How do you cover an exposed β-sheet where greasy side chains sit right beside charged ones? That is the problem posed by this site on 30S ribosomal protein S6 from Anthocerotibacteraceae. Methionine, isoleucine and aromatic rings offer surface to bury, but arginines flank them, and the chain ends in an acidic tail.

The target sequence: MNLQVLMRRYEAMYILRPTLTEEELEQSVNLFEQTLRSQGVEDLATERRGKRRLAYEIQKNKEGIYIQMTYSATGPINAELERMLRLNESVLRHSIFREGDE

The starting design, a 66-residue minibinder: GELAANEAIENKGREQGERVLAKYRAGKVSKERVLEVYRYNPRPTFKHHPKYKAEAEAMIKEIEAQ

This is the structural model for those sequences.
Amino acid sequence: MNLQVLMRRYEAMYILRPTLTEEELEQSVNLFEQTLRSQGVEDLATERRGKRRLAYEIQKNKEGIYIQMTYSATGPINAELERMLRLNESVLRHSIFREGDE
Amino acid sequence: GELAANEAIENKGREQGERVLAKYRAGKVSKERVLEVYRYNPRPTFKHHPKYKAEAEAMIKEIEAQ
Repeated sequence: MNLQVLMRRYEAMYILRPTLTEEELEQSVNLFEQTLRSQGVEDLATERRGKRRLAYEIQKNKEGIYIQMTYSATGPINAELERMLRLNESVLRHSIFREGDE
Repeated sequence: GELAANEAIENKGREQGERVLAKYRAGKVSKERVLEVYRYNPRPTFKHHPKYKAEAEAMIKEIEAQ
């Protein structure tokens, strides 16, 4: 079994700066989606949860725009998304979970 | 009601970790899977939860020894 090419189901949850305009928000989410699509992800769905409070401040923000993305990807594809979320100045917080307990 | 955004993310990671660990101890998931969850699964923000970071690292060490 070649683990580098296995398609696995992931959920990326991330929080964007609340000061983004609707255009900037759309551009940011589109960039992350296009990164995944350009590398062949499957069944990508994005849910915008809206601006929500934070239990603790992040970079002096008391709220943030909450996004969830679910998709099927290989490890390298998922690693590229993680890198982009980590480096993007508009992303206050991110985590990516592999779905399923097995 | 909806949780605070960062709280929701942290809860998801913690809950999955707890479920997978319990399944590992029951022989229902592999050692590799439980280690994957504790090593690669996004964890609560460690700078805000240094106790949880230490607990996760200790758990990884314990599992590796089994």

Every structure and binding verdict here comes from computation, with no experimental measurement behind it. Each variant adds mutations to the current lead and is judged against it, beginning with the starting design.

Looking at E to D at position 2 with A to F at position 8, the predicted binding verdict is unfavorable. Binder E2, in the opening loop, forms a salt bridge with target R52, while the shorter aspartate only grazes target R53. The new ring on helix 1 does settle against target M13 and Y66, but that may not repay the lost charge pair.

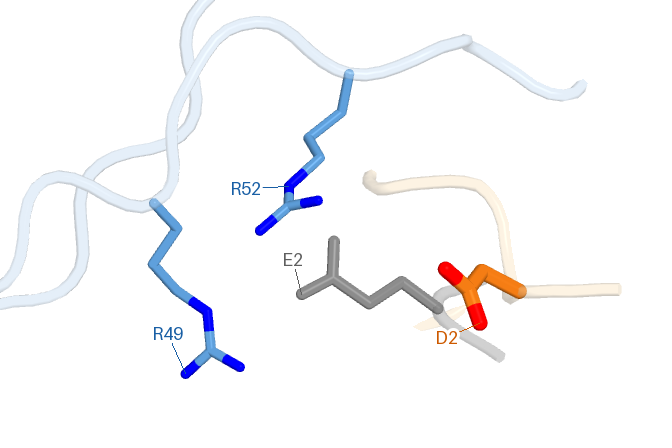
E to D at position 2, with the old side chain in gray, the new one in orange, and target R49 and R52 in blue. Only one of the repeated predictions is pictured each time, with dashes for its possible hydrogen bonds; only those that persist from model to model count as bonds in the text.

L to M at position 3 with P to I at position 44 is classed as affinity-enhancing in the prediction. Position 3 keeps its backbone hydrogen bond to target R52. In helix 2, proline only brushes target R93, whereas isoleucine bonds to it through the backbone and rests on target H94 and S95. Binder Y40 also picks up target I96, although binder Q16 and N41 give up contacts. Replacing proline frees a backbone NH, which plausibly suits a neighboring strand. This pair becomes the current lead.

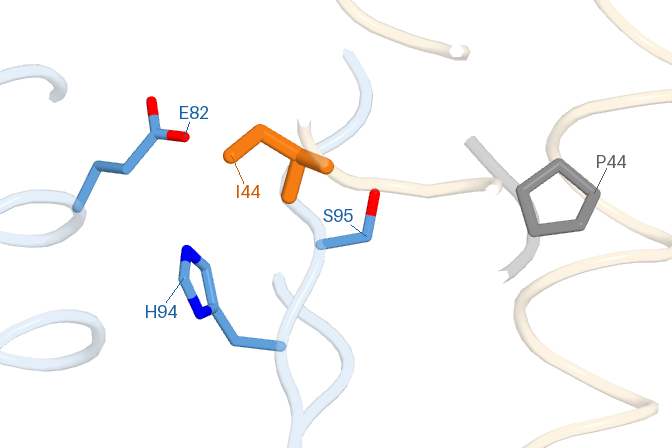
P to I at position 44 near target E82, H94 and S95, with the old binder laid onto the new pose.

With V to Q at position 20 and H to M at position 48, predicted engagement of the target wanes sharply. Binder V20 has no lasting contact in the current lead, while its loop residue H48 leans on target Y56. The variant cannot be placed reliably on the target, so the cause stays open.

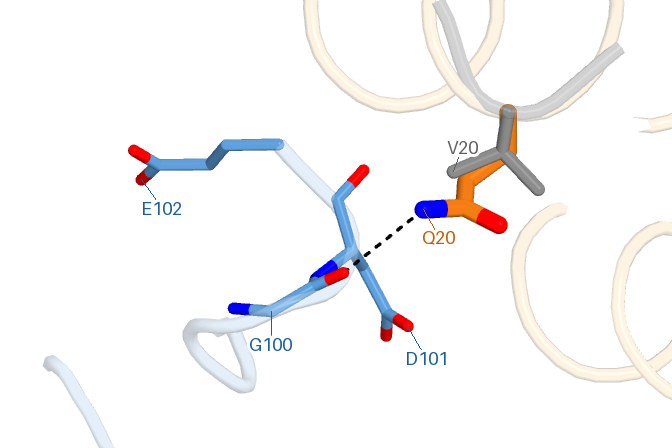
V to Q at position 20, with target G100, D101 and E102.

Honestly, E to L at position 10 with T to Y at position 45 looks like a big step backward for predicted binding. Leucine cannot make the hydrogen bond from binder E10 to target Y56, and finds no steady partner. Tyrosine keeps binder T45's backbone bond to target R93 but loses the hydrogen bond to target S95 and the contact with F97. Both spots seem to value a well-placed polar group.

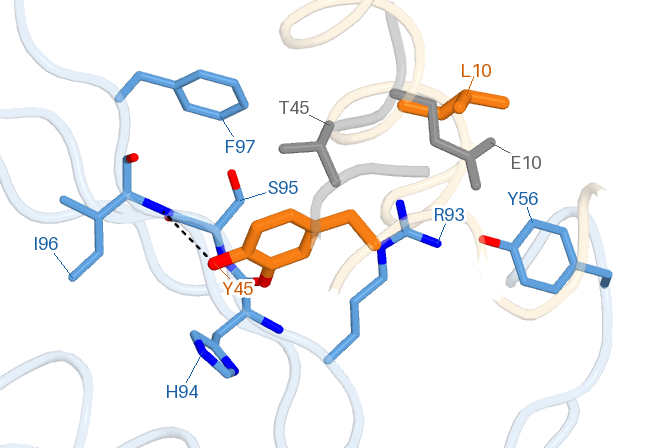
E to L at position 10 and T to Y at position 45, with target Y56, R93, S95 and F97.

For A to L at position 5 with I to V at position 9, the computed verdict is strongly unfavorable. Binder A5 nestles against target I15 and Y66 while its backbone pairs with that of target R53, and binder I9 covers target M13 and I15. No dependable arrangement emerges for the variant. One possibility is that leucine is too large for such a close backbone approach.

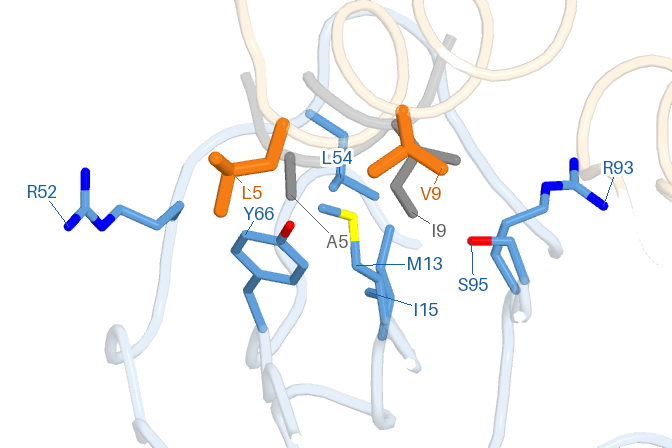
A to L at position 5 and I to V at position 9, with target M13, I15 and Y66.

The prediction classes K to R at position 12 with K to E at position 23 as affinity-reducing. Arginine does the same job as binder K12, pairing with target E11 and lying across target M13 and F97. Farther along helix 1, glutamate turns a salt bridge with target D101 into a meeting of negative charges, the likelier cost.

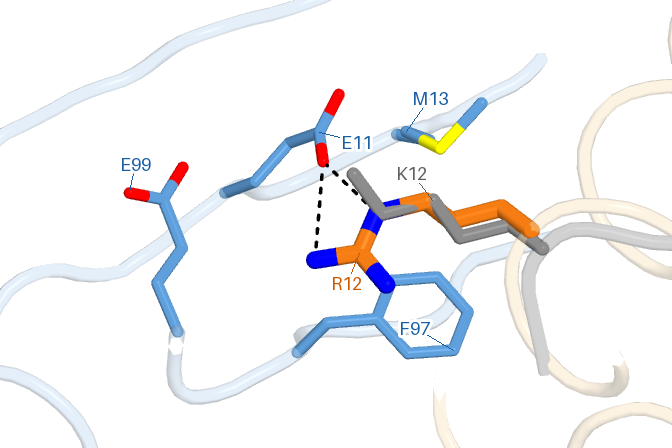
K to R at position 12, with target E11, M13, F97 and E99.

Modelled engagement falls steeply with I to K at position 9 and I to L at position 44. The original isoleucines cover target M13 and I15, and target H94 and S95, respectively. The variant has no convincing fit to inspect, but putting lysine's charge on a hydrophobic patch is probably expensive.

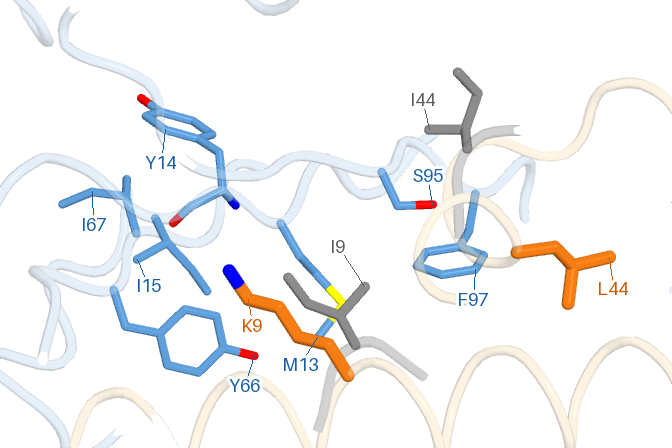
I to K at position 9 and I to L at position 44, laid onto the earlier design's pose near target M13, I15 and S95.

A to I at position 4 with V to A at position 29 looks, in the prediction, like a major setback. Binder A4 touches target R53, L54 and A55, and isoleucine drops R53. Binder M3 gains contacts, but its neighbor E2 loses the salt bridge to target R52, suggesting that bulk rearranges the opening loop. In another loop, alanine at 29 hardly reaches target D101, where valine sits snugly.

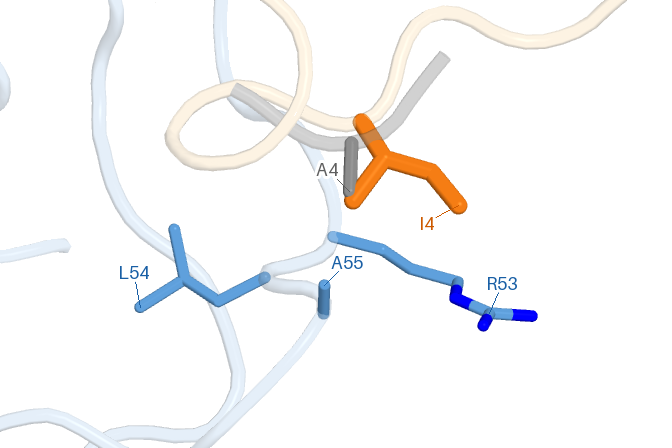
A to I at position 4, with target R53, L54 and A55.

Looking at A to F at position 5 with N to D at position 6, the modelled verdict is heavily unfavorable. Phenylalanine reaches target M13 and R49 but gives up alanine's contact with target I15 and its backbone pairing with R53. Binder N6 hydrogen-bonds to the backbone of target A55 and Y56, while aspartate keeps A55 and turns to target Y66. The whole binder shifts, perhaps because the start of helix 1 no longer fits its old seat.

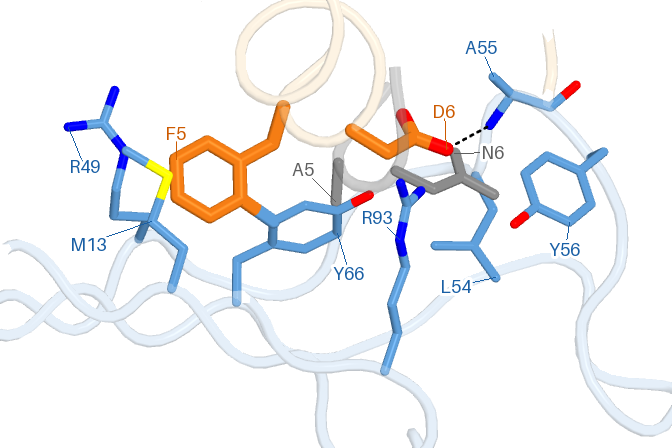
A to F at position 5 and N to D at position 6, with target M13, R49, A55, Y56 and Y66.

For A to K at position 8 with E to D at position 36, the predicted classification is strongly affinity-reducing. In the current lead, binder A8 touches target Y66 and binder E36 forms a salt bridge with target R98. The variant's placement is uncertain. A shorter acid may miss the arginine, or lysine may sit poorly beside the ring.

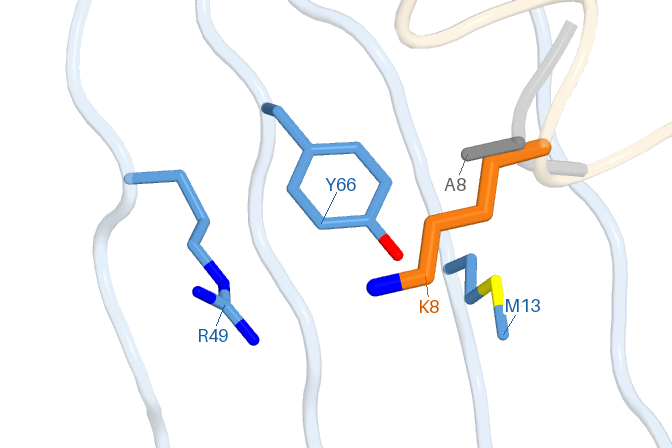
A to K at position 8, with target M13, R49 and Y66.

With A to Q at position 5 and R to I at position 33, expected engagement drops a long way. From helix 2, binder R33 lies along the target's tail and hydrogen-bonds to the backbone of target R98 and G100. Isoleucine's side chain cannot do that, and glutamine may crowd alanine's place by target I15 and Y66. Without a trustworthy structure, both explanations are tentative.

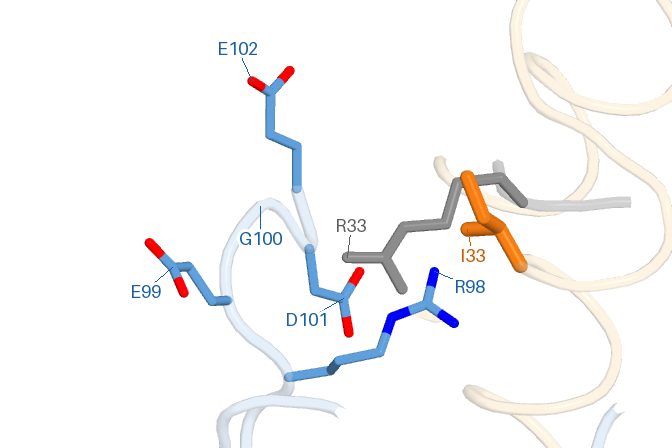
R to I at position 33, with target R98 through E102.

Honestly, I to W at position 9 with R to K at position 19 looks like a large loss in predicted binding. Binder R19 has no consistent partner in the current lead, so suspicion falls on tryptophan, which may overfill isoleucine's space over target M13 and I15. The variant yields no reliable complex to check this against.

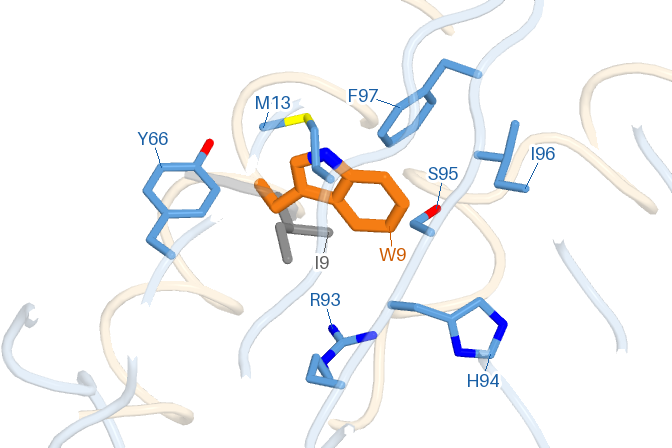
I to W at position 9, laid onto the earlier design's pose near target M13, Y66, R93 and F97.

On R to E at position 33 with Y to R at position 40, the computed verdict is very unfavorable. Glutamate loses arginine's hold on the tail, and arginine at 40 only skims target I96, where tyrosine provides packing and a hydrogen bond to the backbone. Binder R33 does sit near the like-charged target R98, but reversing its charge probably invites repulsion from target D101 and E102.

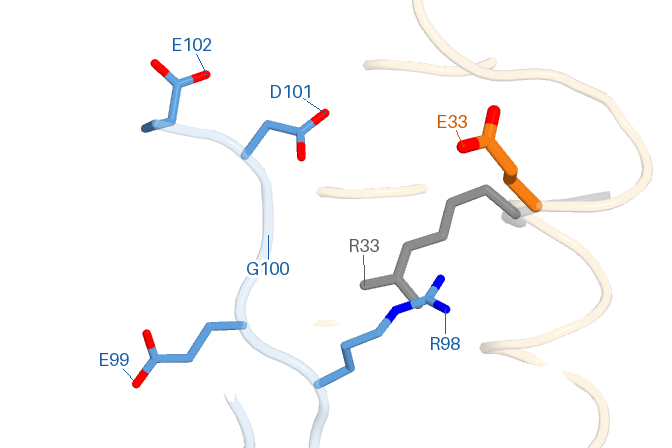
R to E at position 33, with target R98 through E102.

N to Y at position 6 with R to N at position 33 is classed as sharply affinity-reducing in the prediction. Both original side chains bond to the target's backbone, one at A55 and Y56, the other at R98 and G100. No clear binding arrangement appears, possibly because tyrosine is too bulky for the first job and asparagine too short for the second.

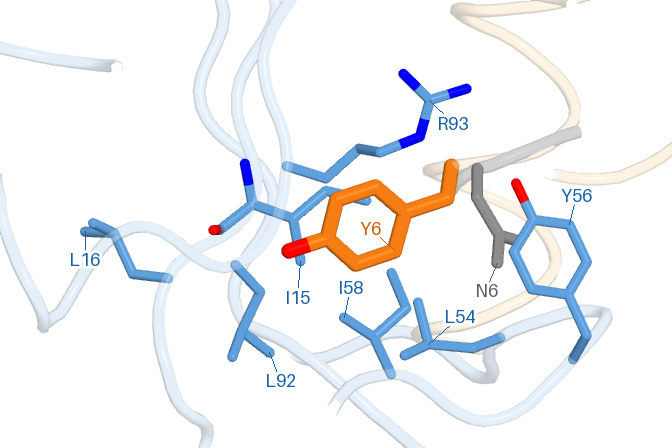
N to Y at position 6, laid onto the earlier design's pose near target I15, L54, Y56 and I58.

Predicted engagement weakens greatly with E to N at position 10 and H to M at position 48. Asparagine keeps glutamate's hydrogen bond to target Y56 and adds one to target R93, though it no longer lies against the ring. Methionine touches target Y56 just as histidine does. These modest changes do not explain so large a drop.

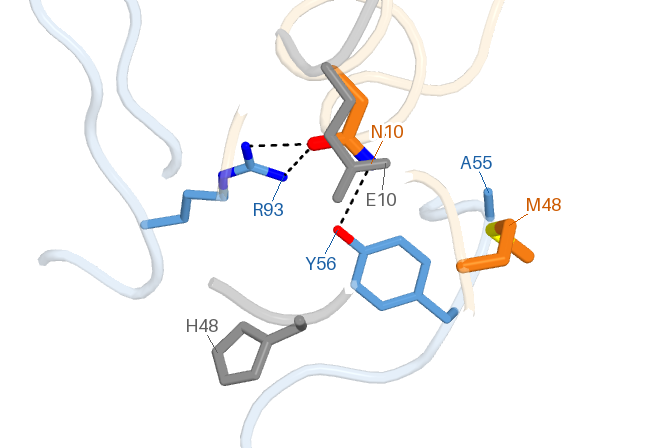
E to N at position 10 and H to M at position 48, with target A55, Y56 and R93.

I to V at position 9 with P to A at position 42 looks like an improvement in predicted binding. Valine stays on target M13 and trades target I15 for R93, while position 42 has no stable contact either way. Binder N6 now nestles against target A55, and binder T45 takes over from its neighbor I44 in covering target S95. A smaller side chain, or a helix relieved of proline, may let the binder settle better, but the effects cannot be separated. This becomes the current lead.

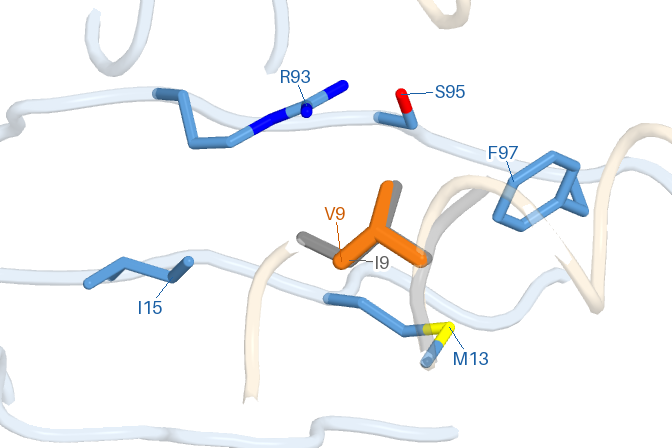
I to V at position 9, with target M13, I15, R93, S95 and F97.

That variant is the best overall, carrying M3, V9, A42 and I44. Its interface is modelled with confidence, and it is predicted to bind far better than the starting design.

The final sequence: GEMAANEAVENKGREQGERVLAKYRAGKVSKERVLEVYRYNARITFKHHPKYKAEAEAMIKEIEAQ

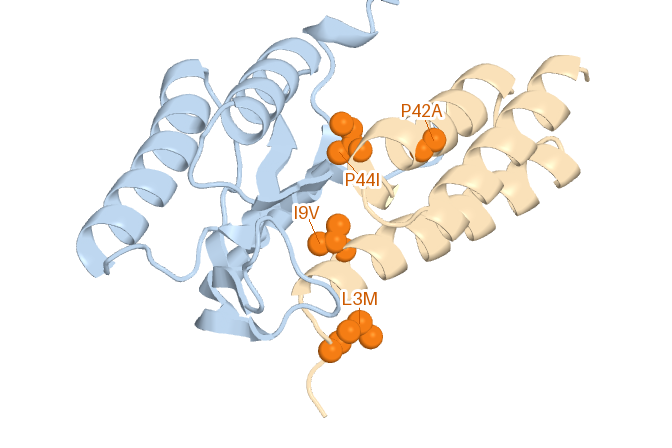
The final complex, with the target in pale blue, the binder in pale orange, and side chains that differ from the start as orange spheres.

So what does this target want? Every mutation comes paired with another, so lessons about single positions are inferences. Near the start of the binder, the predictions favor compact side chains: alanine at 4 and 5, asparagine at 6 to bond with the target's backbone, and a modest aliphatic residue at 9 over target M13. Valine at 9 appears in both a gain and a loss, which points to leucine at 5 as the trouble in the losing pair. Around target Y56, they favor keeping binder E10 and H48.

Along the target strand from R93 to F97, the predictions favor tyrosine at 40, isoleucine at 44 and threonine at 45, which together combine packing with hydrogen bonds, and no proline at 42 or 44. At the rim they favor matched charges, with binder E2, K12, K23 and E36 facing target R52, E11, D101 and R98, respectively, and binder R33 holding the tail. They argue against bulk at 4 through 6, a charge or large ring at 9, and acids aimed at that acidic tail.